This note concerns a DUF4180 domain-containing protein from bacteria; the DUF label marks a protein domain whose function is not established. The sequence used may be one domain of a longer protein.

Target sequence: MEIKIIENNSIKTAILTSNECLITNLNEALDLISNAYYQGAEKLIIKKENLIPGFFDLKTGFAGDVLQKCSNYRMKLAIIGDFSKYKSNALKAFIVECNRGNQIYFVDSEQSAKEKLR

The binder is a 71-residue helical minibinder.

Starting binder sequence: SSEEKIAEARALLDEMRAVADSSDPDADERIEALWQRVMSILSSAEDIDDEELARLVVRAVRIVSEYRRRQ

Backbone model:
């Protein structure tokens, strides 16, 4: 996986540069989180298209497991995409609560990701 | 049954909240284990409705968020 590291005020942010669906299960998510962590990053930015669609079906448990792994690594994750078209009330509530929290953020641009992760 | 699984998930979330509010030096590990059990139950609950799933997942997220904010 190609990760770009940026640094501001001695804090490193890892950015996944691919547009491909690279994260299809928890092990692949953990590999990315671990790789970013190993490079000293405290923040990780990915795109919605990097995630298999099943991530956005809460019954799979995938999104919740990724949130918990980010929590364990003290890693904050931002996911860039359009989340306005989902119909599931559970998914909408999960996104709202995550955005109010401090582990995973669902945002509409790289700039918003950087601002949310500050 | 889905009702039994939902009750089990609620009990695990109660325990997760208690651990999160404690001074247990193993809280990180215990919360992770409880989280995994909750998510496993929710993924196996075939007939859970969307509103109940929302409540359980939001509660799980809130527990972890509040726990980490205190760190």
């Amino acid at each position: 996986m190609e990760i770009k590291i940026i640094e501001n005020n001695s804090i490193k942010t890892a950015i996944l540069t691919s547009n491909e669906c690279l994260i299809t299960n928890l092990n692949e998510a953990l590999d990315l989180i671990s790789n970013a962590y190993y490079q000293g990053a405290e923040k990780l930015i990915i795109k919605k298209e990097n995630l298999i669609p099943g991530f956005f079906d809460l019954k799979t448990g995938f999104a919740g497991d990724v949130l918990q792994k980010c929590s364990n690594y003290r890693m904050k994750l931002a996911i860039i995409g359009d989340f306005s078209k989902y119909k599931s009330n559970a998914l909408k509530a999960f996104i709202v609560e995550c955005n109010r929290g401090n582990q995973i953020y669902f945002v509409d641009s790289e700039q918003s990701a950087k601002e949310k992760l500050r | 049954s889905s009702e039994e699984k939902i009750a089990e998930a609620r009990a695990l979330l109660d325990e997760m909240r208690a651990v999160a509010d404690s001074s247990d030096p193993d809280a990180d590990e215990r919360i992770e284990a409880l989280w995994q059990r909750v998510m496993s139950i929710l993924s196996s609950a075939e007939d859970i409705d969307d509103e109940e799933l929302a409540r359980l997942v939001v509660r799980a997220v809130r527990i972890v968020s509040e726990y980490r904010r205190r760190q």

The site on the target is formed mainly by helical residues, with a few loop residues and one strand residue at its edge. Its greasy part includes L58, L67, A90, A93 and F94. Around these lie polar and charged residues: K59, D65, Q68, S71, N72, R74, K76 and E97. The starting binder meets this surface chiefly with its second and third helices. Every structure here is a computed model, and whether a mutation helps, harms or leaves binding alone is likewise a computed judgement, not a measurement; whether any of these designs really binds is unknown. Each round below starts from the best design so far.

### Round 1: V57I

Predicted affinity class for V57I, in the binder's third helix: improved. The mutation is carried forward. V57 packs against the target's L58 and F94, and I57 keeps both contacts. The binder also shifts in the model. E32 exchanges its bonds to the target's K69 and N72 for one to Q68, D28 loses its salt bridge with R74, and W35 gains a hydrogen bond to D65. A plausible reason for the gain is that isoleucine, slightly larger than valine and just as greasy, fills this hydrophobic spot better.

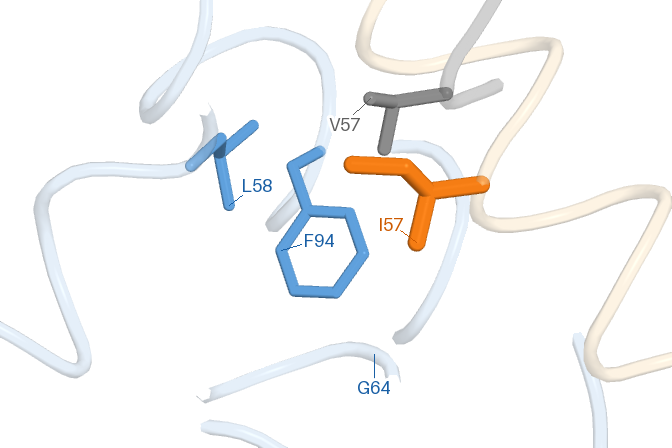
Binder mutation V57I, with the old side chain in gray, the new one in orange and the target's L58, G64 and F94 in blue. Here and below, any dashes link polar atoms that lie close in one sampled model; the text follows the consensus of the predictions, so the two can differ.

### Round 2: E32D/S43D/D50S/A54M

When introduced together into this binder, E32D/S43D/D50S/A54M are predicted to impair binding to the target severely, and the best design so far stands. Beforehand, E32 hydrogen-bonds to the target's Q68, S43 lies near K59, D50 packs against N89 and A90, and A54 packs against A93 and F94. The model places the new version without confidence, so its contacts cannot be read. Methionine is much bulkier than alanine and may crowd position 54, but nothing here separates the four mutations.

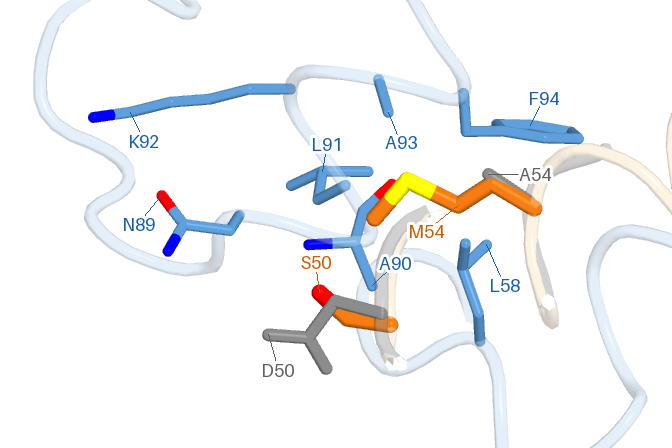
Binder mutations A54M and D50S, laid onto the earlier design's pose, near the target's L58, N89, A90, L91, K92, A93 and F94.

### Round 3: M39R

Here is the computed call for M39R, in the second helix: binding is down, and the mutation is dropped. M39 only grazes the target's D65. R39 looks busier: it forms a salt bridge with D65, hydrogen-bonds to the backbone of T60 and packs against G61. Elsewhere, E32 loses its hydrogen bond to Q68, while A60 gains one to the same residue through its own backbone. The contacts do not explain the drop; on charge alone, arginine facing an aspartate would be expected to help.

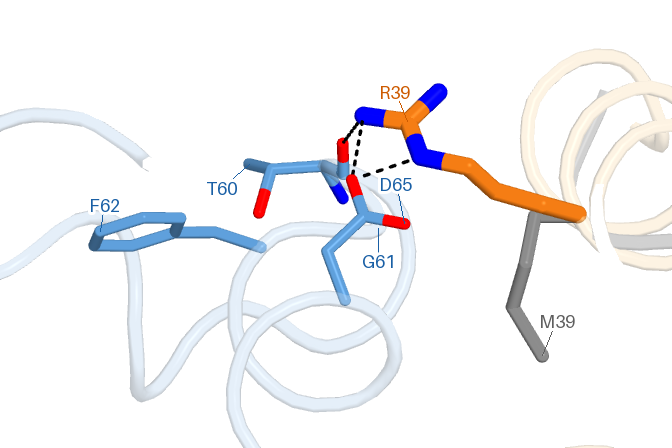
Binder mutation M39R, beside the target's T60, G61, F62 and D65.

### Round 4: R68M

Predicted affinity class for R68M, near the end of the third helix: badly compromised. The best design so far keeps R68, which packs against the target's S71 and N72, hydrogen-bonds to N72, and bonds to R74 through its backbone. Methionine is similar in length but has no charge and cannot make the side-chain hydrogen bond. With no trustworthy placement for the mutant, however, the cause of so large a loss stays open.

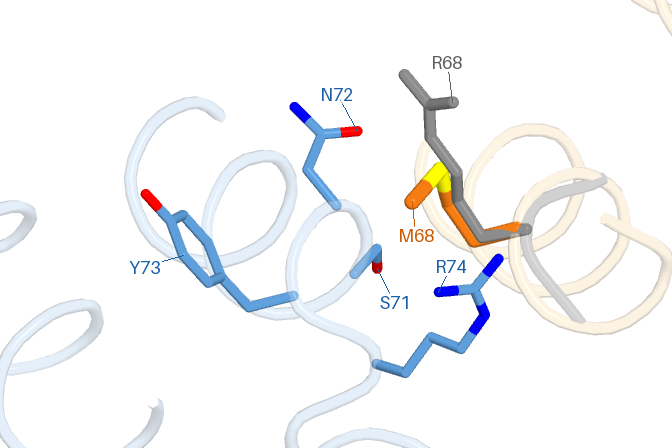
Binder mutation R68M, laid onto the earlier design's pose, near the target's S71, N72, Y73 and R74.

### Round 5: S65Y

When introduced into this binder, S65Y is predicted to improve binding to the target, and it joins V57I in the best design so far. S65, in the third helix, makes only slight contact with the target's S71 and Q103. Y65 packs against both, and against R74 and K76 as well. V61 also gains a backbone hydrogen bond to S71. The likely reason is size: a broad aromatic side chain covers surface that a small serine leaves exposed.

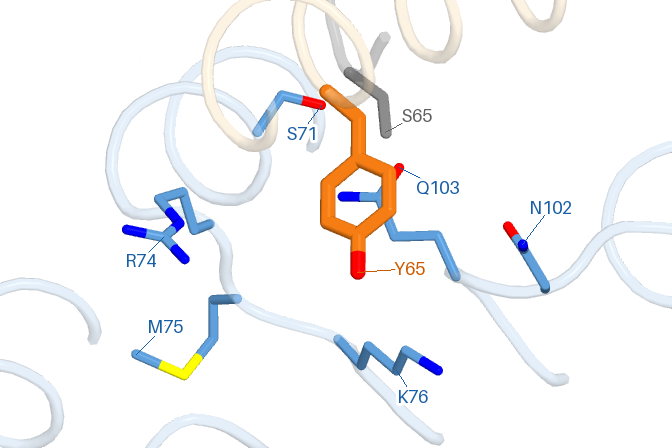
Binder mutation S65Y, with the target's S71, R74, M75, K76, N102 and Q103.

### Round 6: V64T

Here is the modelled call for V64T, also in the third helix: binding is flat, so V64 stays. V64 packs against the target's Q68 and S71; T64 keeps S71 but not Q68. Small packing gains appear nearby, from M39 to G61 and from R68 to S71. Valine and threonine are close in size, which may be why the exchange matters so little.

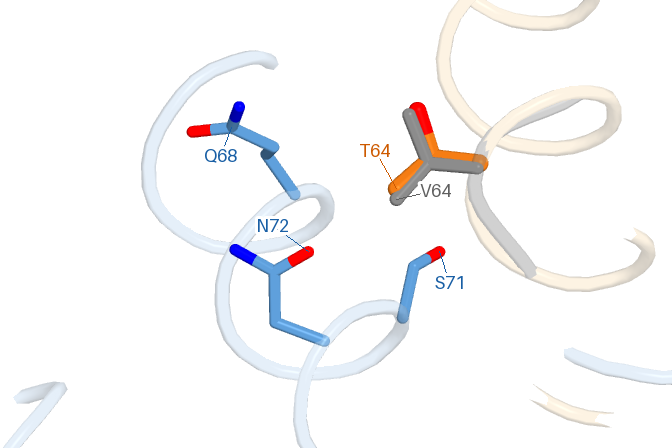
Binder mutation V64T, with the target's Q68, S71 and N72.

### Round 7: V61A

Predicted affinity class for V61A, in the middle of the third helix: heavily compromised. V61 is retained. On paper A61 does the same work, packing against the target's L67 and bonding to S71 through its backbone. Nearby, L53 moves its packing from K59 to L58, and Y65 loses K76. The probable cause is lost bulk, since alanine offers much less greasy surface than valine beside L67.

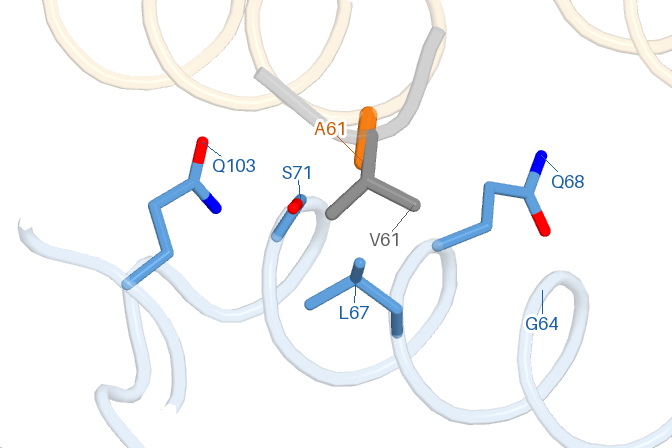
Binder mutation V61A, with the target's G64, L67, Q68, S71 and Q103.

### Round 8: E46D

When introduced into this binder, E46D is predicted to have no effect on binding to the target, and it is not kept. Residue 46 sits in the loop before the third helix and only brushes the target's K59, whether it is glutamate or aspartate. The two share a negative charge and differ little in length, so a flat result is unsurprising.

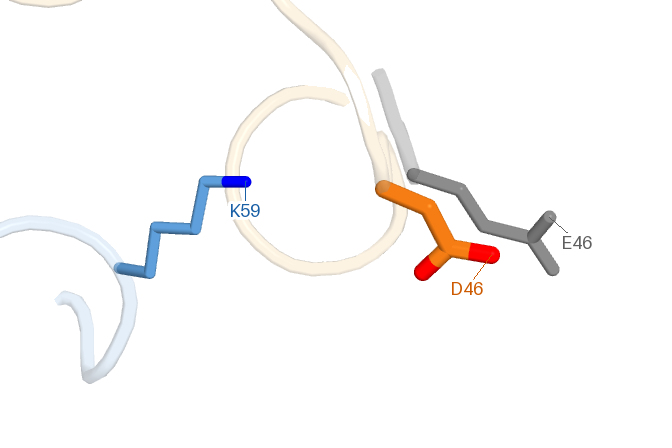
Binder mutation E46D, beside the target's K59.

### Round 9: E51M

Here is the predicted call for E51M, early in the third helix: binding is flat, and E51 remains. Both the glutamate and the methionine pack against the target's A93. Alanine's small, uncharged side chain offers no partner for a charge, which may be why losing the charge costs nothing.

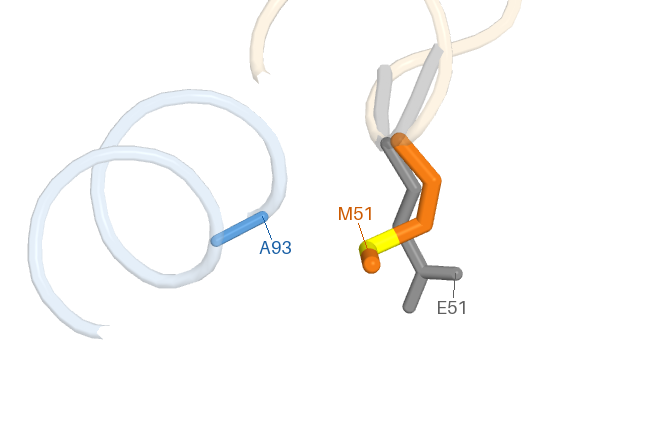
Binder mutation E51M, beside the target's A93.

### Round 10: M39R/S43T/V64T/R68A

Predicted affinity class for the combination M39R/S43T/V64T/R68A: improved. All four mutations are carried forward with V57I and S65Y. R39 again forms its salt bridge with the target's D65, bonds to the backbone of T60 and packs against G61. T43 stays at the margin, near K59, T60 and G61. T64 packs against Q68 and S71 and now also hydrogen-bonds to Q68. A68 gives up arginine's side-chain bond to N72 but still packs there, and its backbone bonds to R74. E32 again loses its bond to Q68. M39R alone looks harmful in round 3 and V64T alone looks neutral in round 6, so the benefit belongs to the set and cannot be assigned to one member.

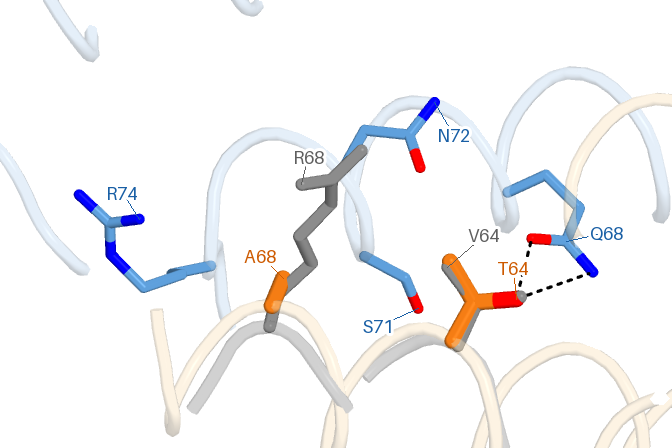
Binder mutations R68A and V64T, with the target's Q68, S71, N72 and R74.

### Round 11: Q36N/E46D/I57L/A68L

When introduced together into this binder, Q36N/E46D/I57L/A68L are predicted to impair binding to the target, and none is kept. Residue 36 has no steady contact with the target in either form, and residue 46 still only brushes K59. L57 holds F94 but trades L58 for G64, while L68 keeps the contacts of A68. W35 loses its hydrogen bond to D65, and R39 loses T60 and G61. The altered shape of leucine at position 57 may contribute, but the mutations are not separated.

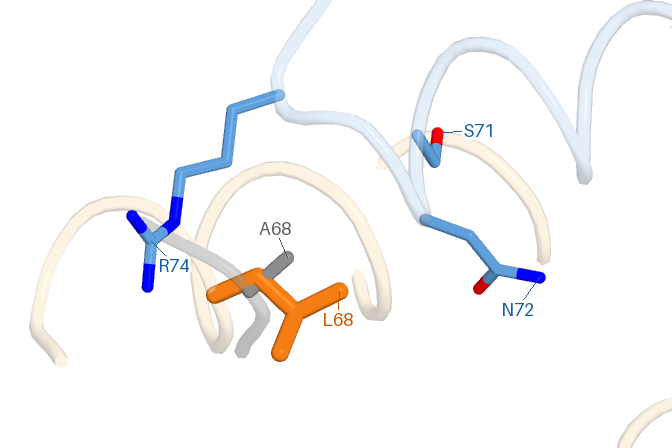
Binder mutation A68L, with the target's S71, N72 and R74.

### Round 12: R39Y

Here is the computed call for R39Y: binding is down, and R39 stays. Y39 still packs against the target's G61 and D65, but the salt bridge with D65 and the hydrogen bond to the backbone of T60 are gone. The likely reason is charge: tyrosine is neutral and cannot pair with the aspartate as arginine does.

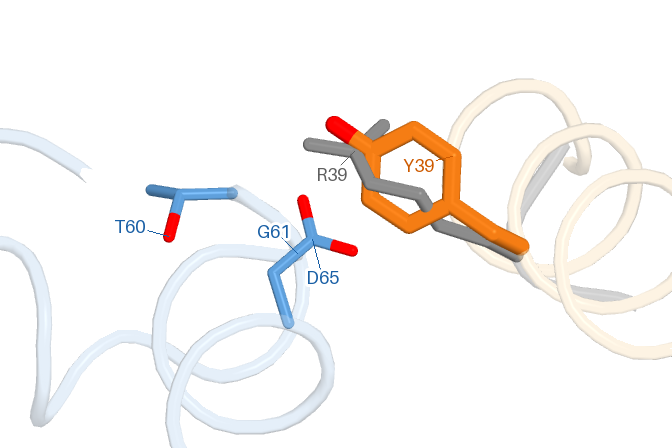
Binder mutation R39Y, with the target's T60, G61 and D65.

### Round 13: D50H

Predicted affinity class for D50H, at the start of the third helix: unaltered. The best design so far keeps D50. Aspartate and histidine both pack against the target's N89 and A90. With no salt bridge to lose, the negative charge seems to matter little here.

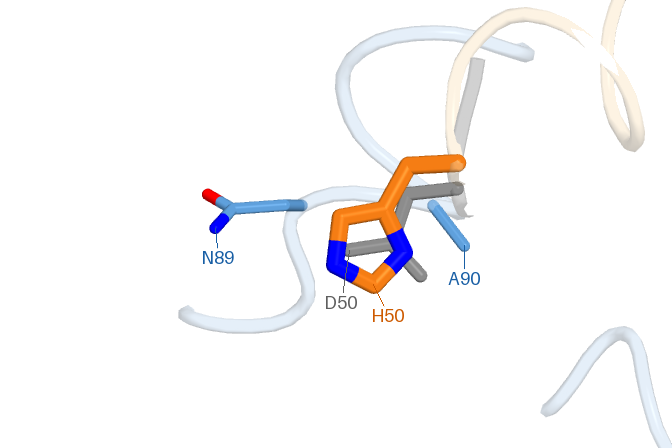
Binder mutation D50H, with the target's N89 and A90.

### Round 14: R39T/L53Y/A60Q/Y65Q

When introduced together into this binder, R39T/L53Y/A60Q/Y65Q are predicted to impair binding to the target severely, and all are dropped. T39 barely reaches G61 and D65. Y53 keeps leucine's packing on L58 and K59 and adds a bond to the backbone of L58. Q60 loses the backbone bond to Q68 that A60 makes. Q65 gains a bond to the backbone of E97 but keeps only Q103 of tyrosine's four packing partners. Losing arginine's charge and tyrosine's aromatic bulk together may account for much of the damage, though their shares are unknown.

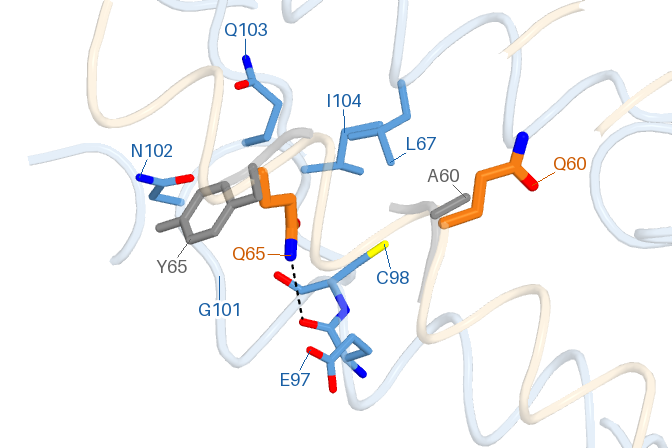
Binder mutations Y65Q and A60Q, with the old binder laid onto the new pose, near the target's L67, E97, C98, G101, N102, Q103 and I104.

### Round 15: Q36N/A45E/A54V/V61F

Here is the modelled call for Q36N/A45E/A54V/V61F: binding is flat, so the best design so far is unchanged. F61 extends packing from L67 to F94, C98, Q103 and I104. V54 adds A90 and E97 to the A93 and F94 contacts of A54. Against this, E45 loses the backbone bond to K59 that A45 makes, D50 lets go of N89, and T64 no longer packs against Q68. Residue 36 remains without steady contact. Gains and losses may cancel, but the contacts cannot prove it.

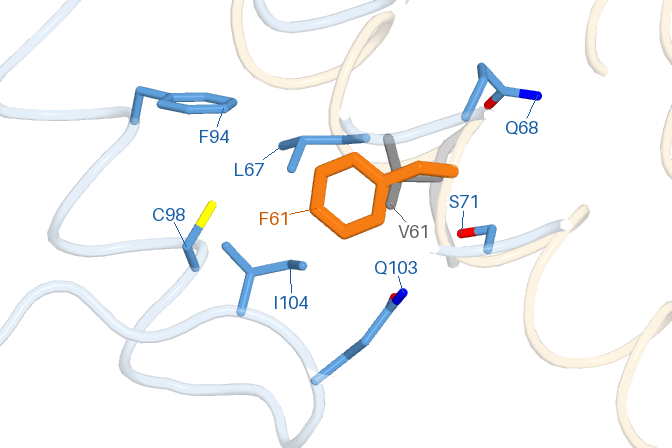
Binder mutation V61F, with the target's L67, Q68, S71, F94, C98, Q103 and I104.

### Round 16: W35D/L42Q/L53V/A60K

Predicted affinity class for W35D/L42Q/L53V/A60K: severely compromised. None is adopted. W35 packs against the target's G64 and Q68 and hydrogen-bonds to D65; D35 keeps only Q68. Q42 loses a marginal touch on K59, and V53 loses leucine's packing on L58 and K59. K60 bonds to Q68 through its side chain, where A60 uses its backbone. R39 also loses T60 and G61. Replacing a large aromatic with a small acid near the acidic D65 is a likely contributor, but the four mutations are not separated.

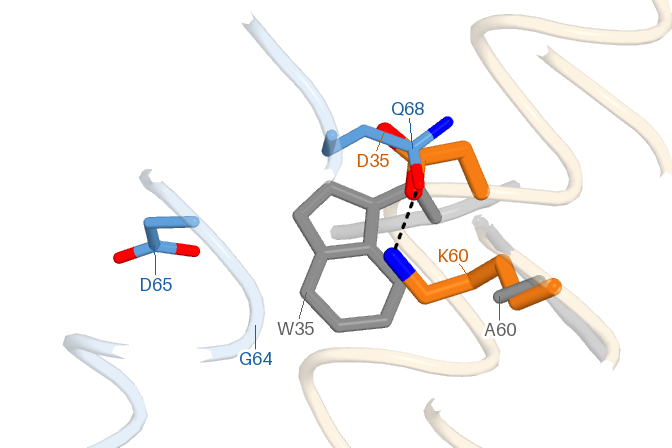
Binder mutations W35D and A60K, with the target's G64, D65 and Q68.

### The final design

The overall best is the design from round 10, carrying M39R/S43T/V57I/V64T/S65Y/R68A. It is predicted to bind far better than the starting binder, and its modelled interface is confident.

Final binder sequence: SSEEKIAEARALLDEMRAVADSSDPDADERIEALWQRVRSILTSAEDIDDEELARLIVRAVRITYEYARRQ

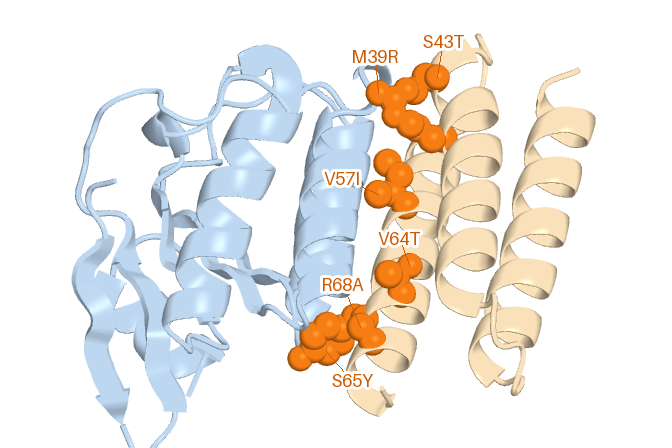
The whole final complex, with the target in pale blue, the binder in pale orange and the side chains that differ from the start as orange spheres.

### What this target wants from a binder

The predictions favor a third helix that sets greasy side chains against the target's L58, L67 and F94. Position 57 does better with isoleucine than valine. Position 61 needs more bulk than alanine; valine serves, and phenylalanine is tolerated within a neutral group. Position 65 favors tyrosine, whose broad ring lies over S71, R74, K76 and Q103; glutamine there appears only in a failing group.

On the second helix, the predictions favor keeping W35 by G64, D65 and Q68, though its replacement was tried only in company. Arginine at position 39 suits the acidic D65 in the final design, yet it looked harmful when introduced alone, so its value seems to depend on its surroundings.

Position 68 is best treated with caution: methionine in place of arginine is predicted to be very harmful, leucine appears in a losing group, and alanine works within the winning one. Leucine at 53 and alanine at 60 are sensible to keep, since their replacements appear only in badly failing groups. Positions 46, 50 and 51 tolerate the single changes tried, so they offer freedom rather than affinity. Above all, the predictions advise against shrinking the greasy core, and against judging a mutation by its number of contacts alone.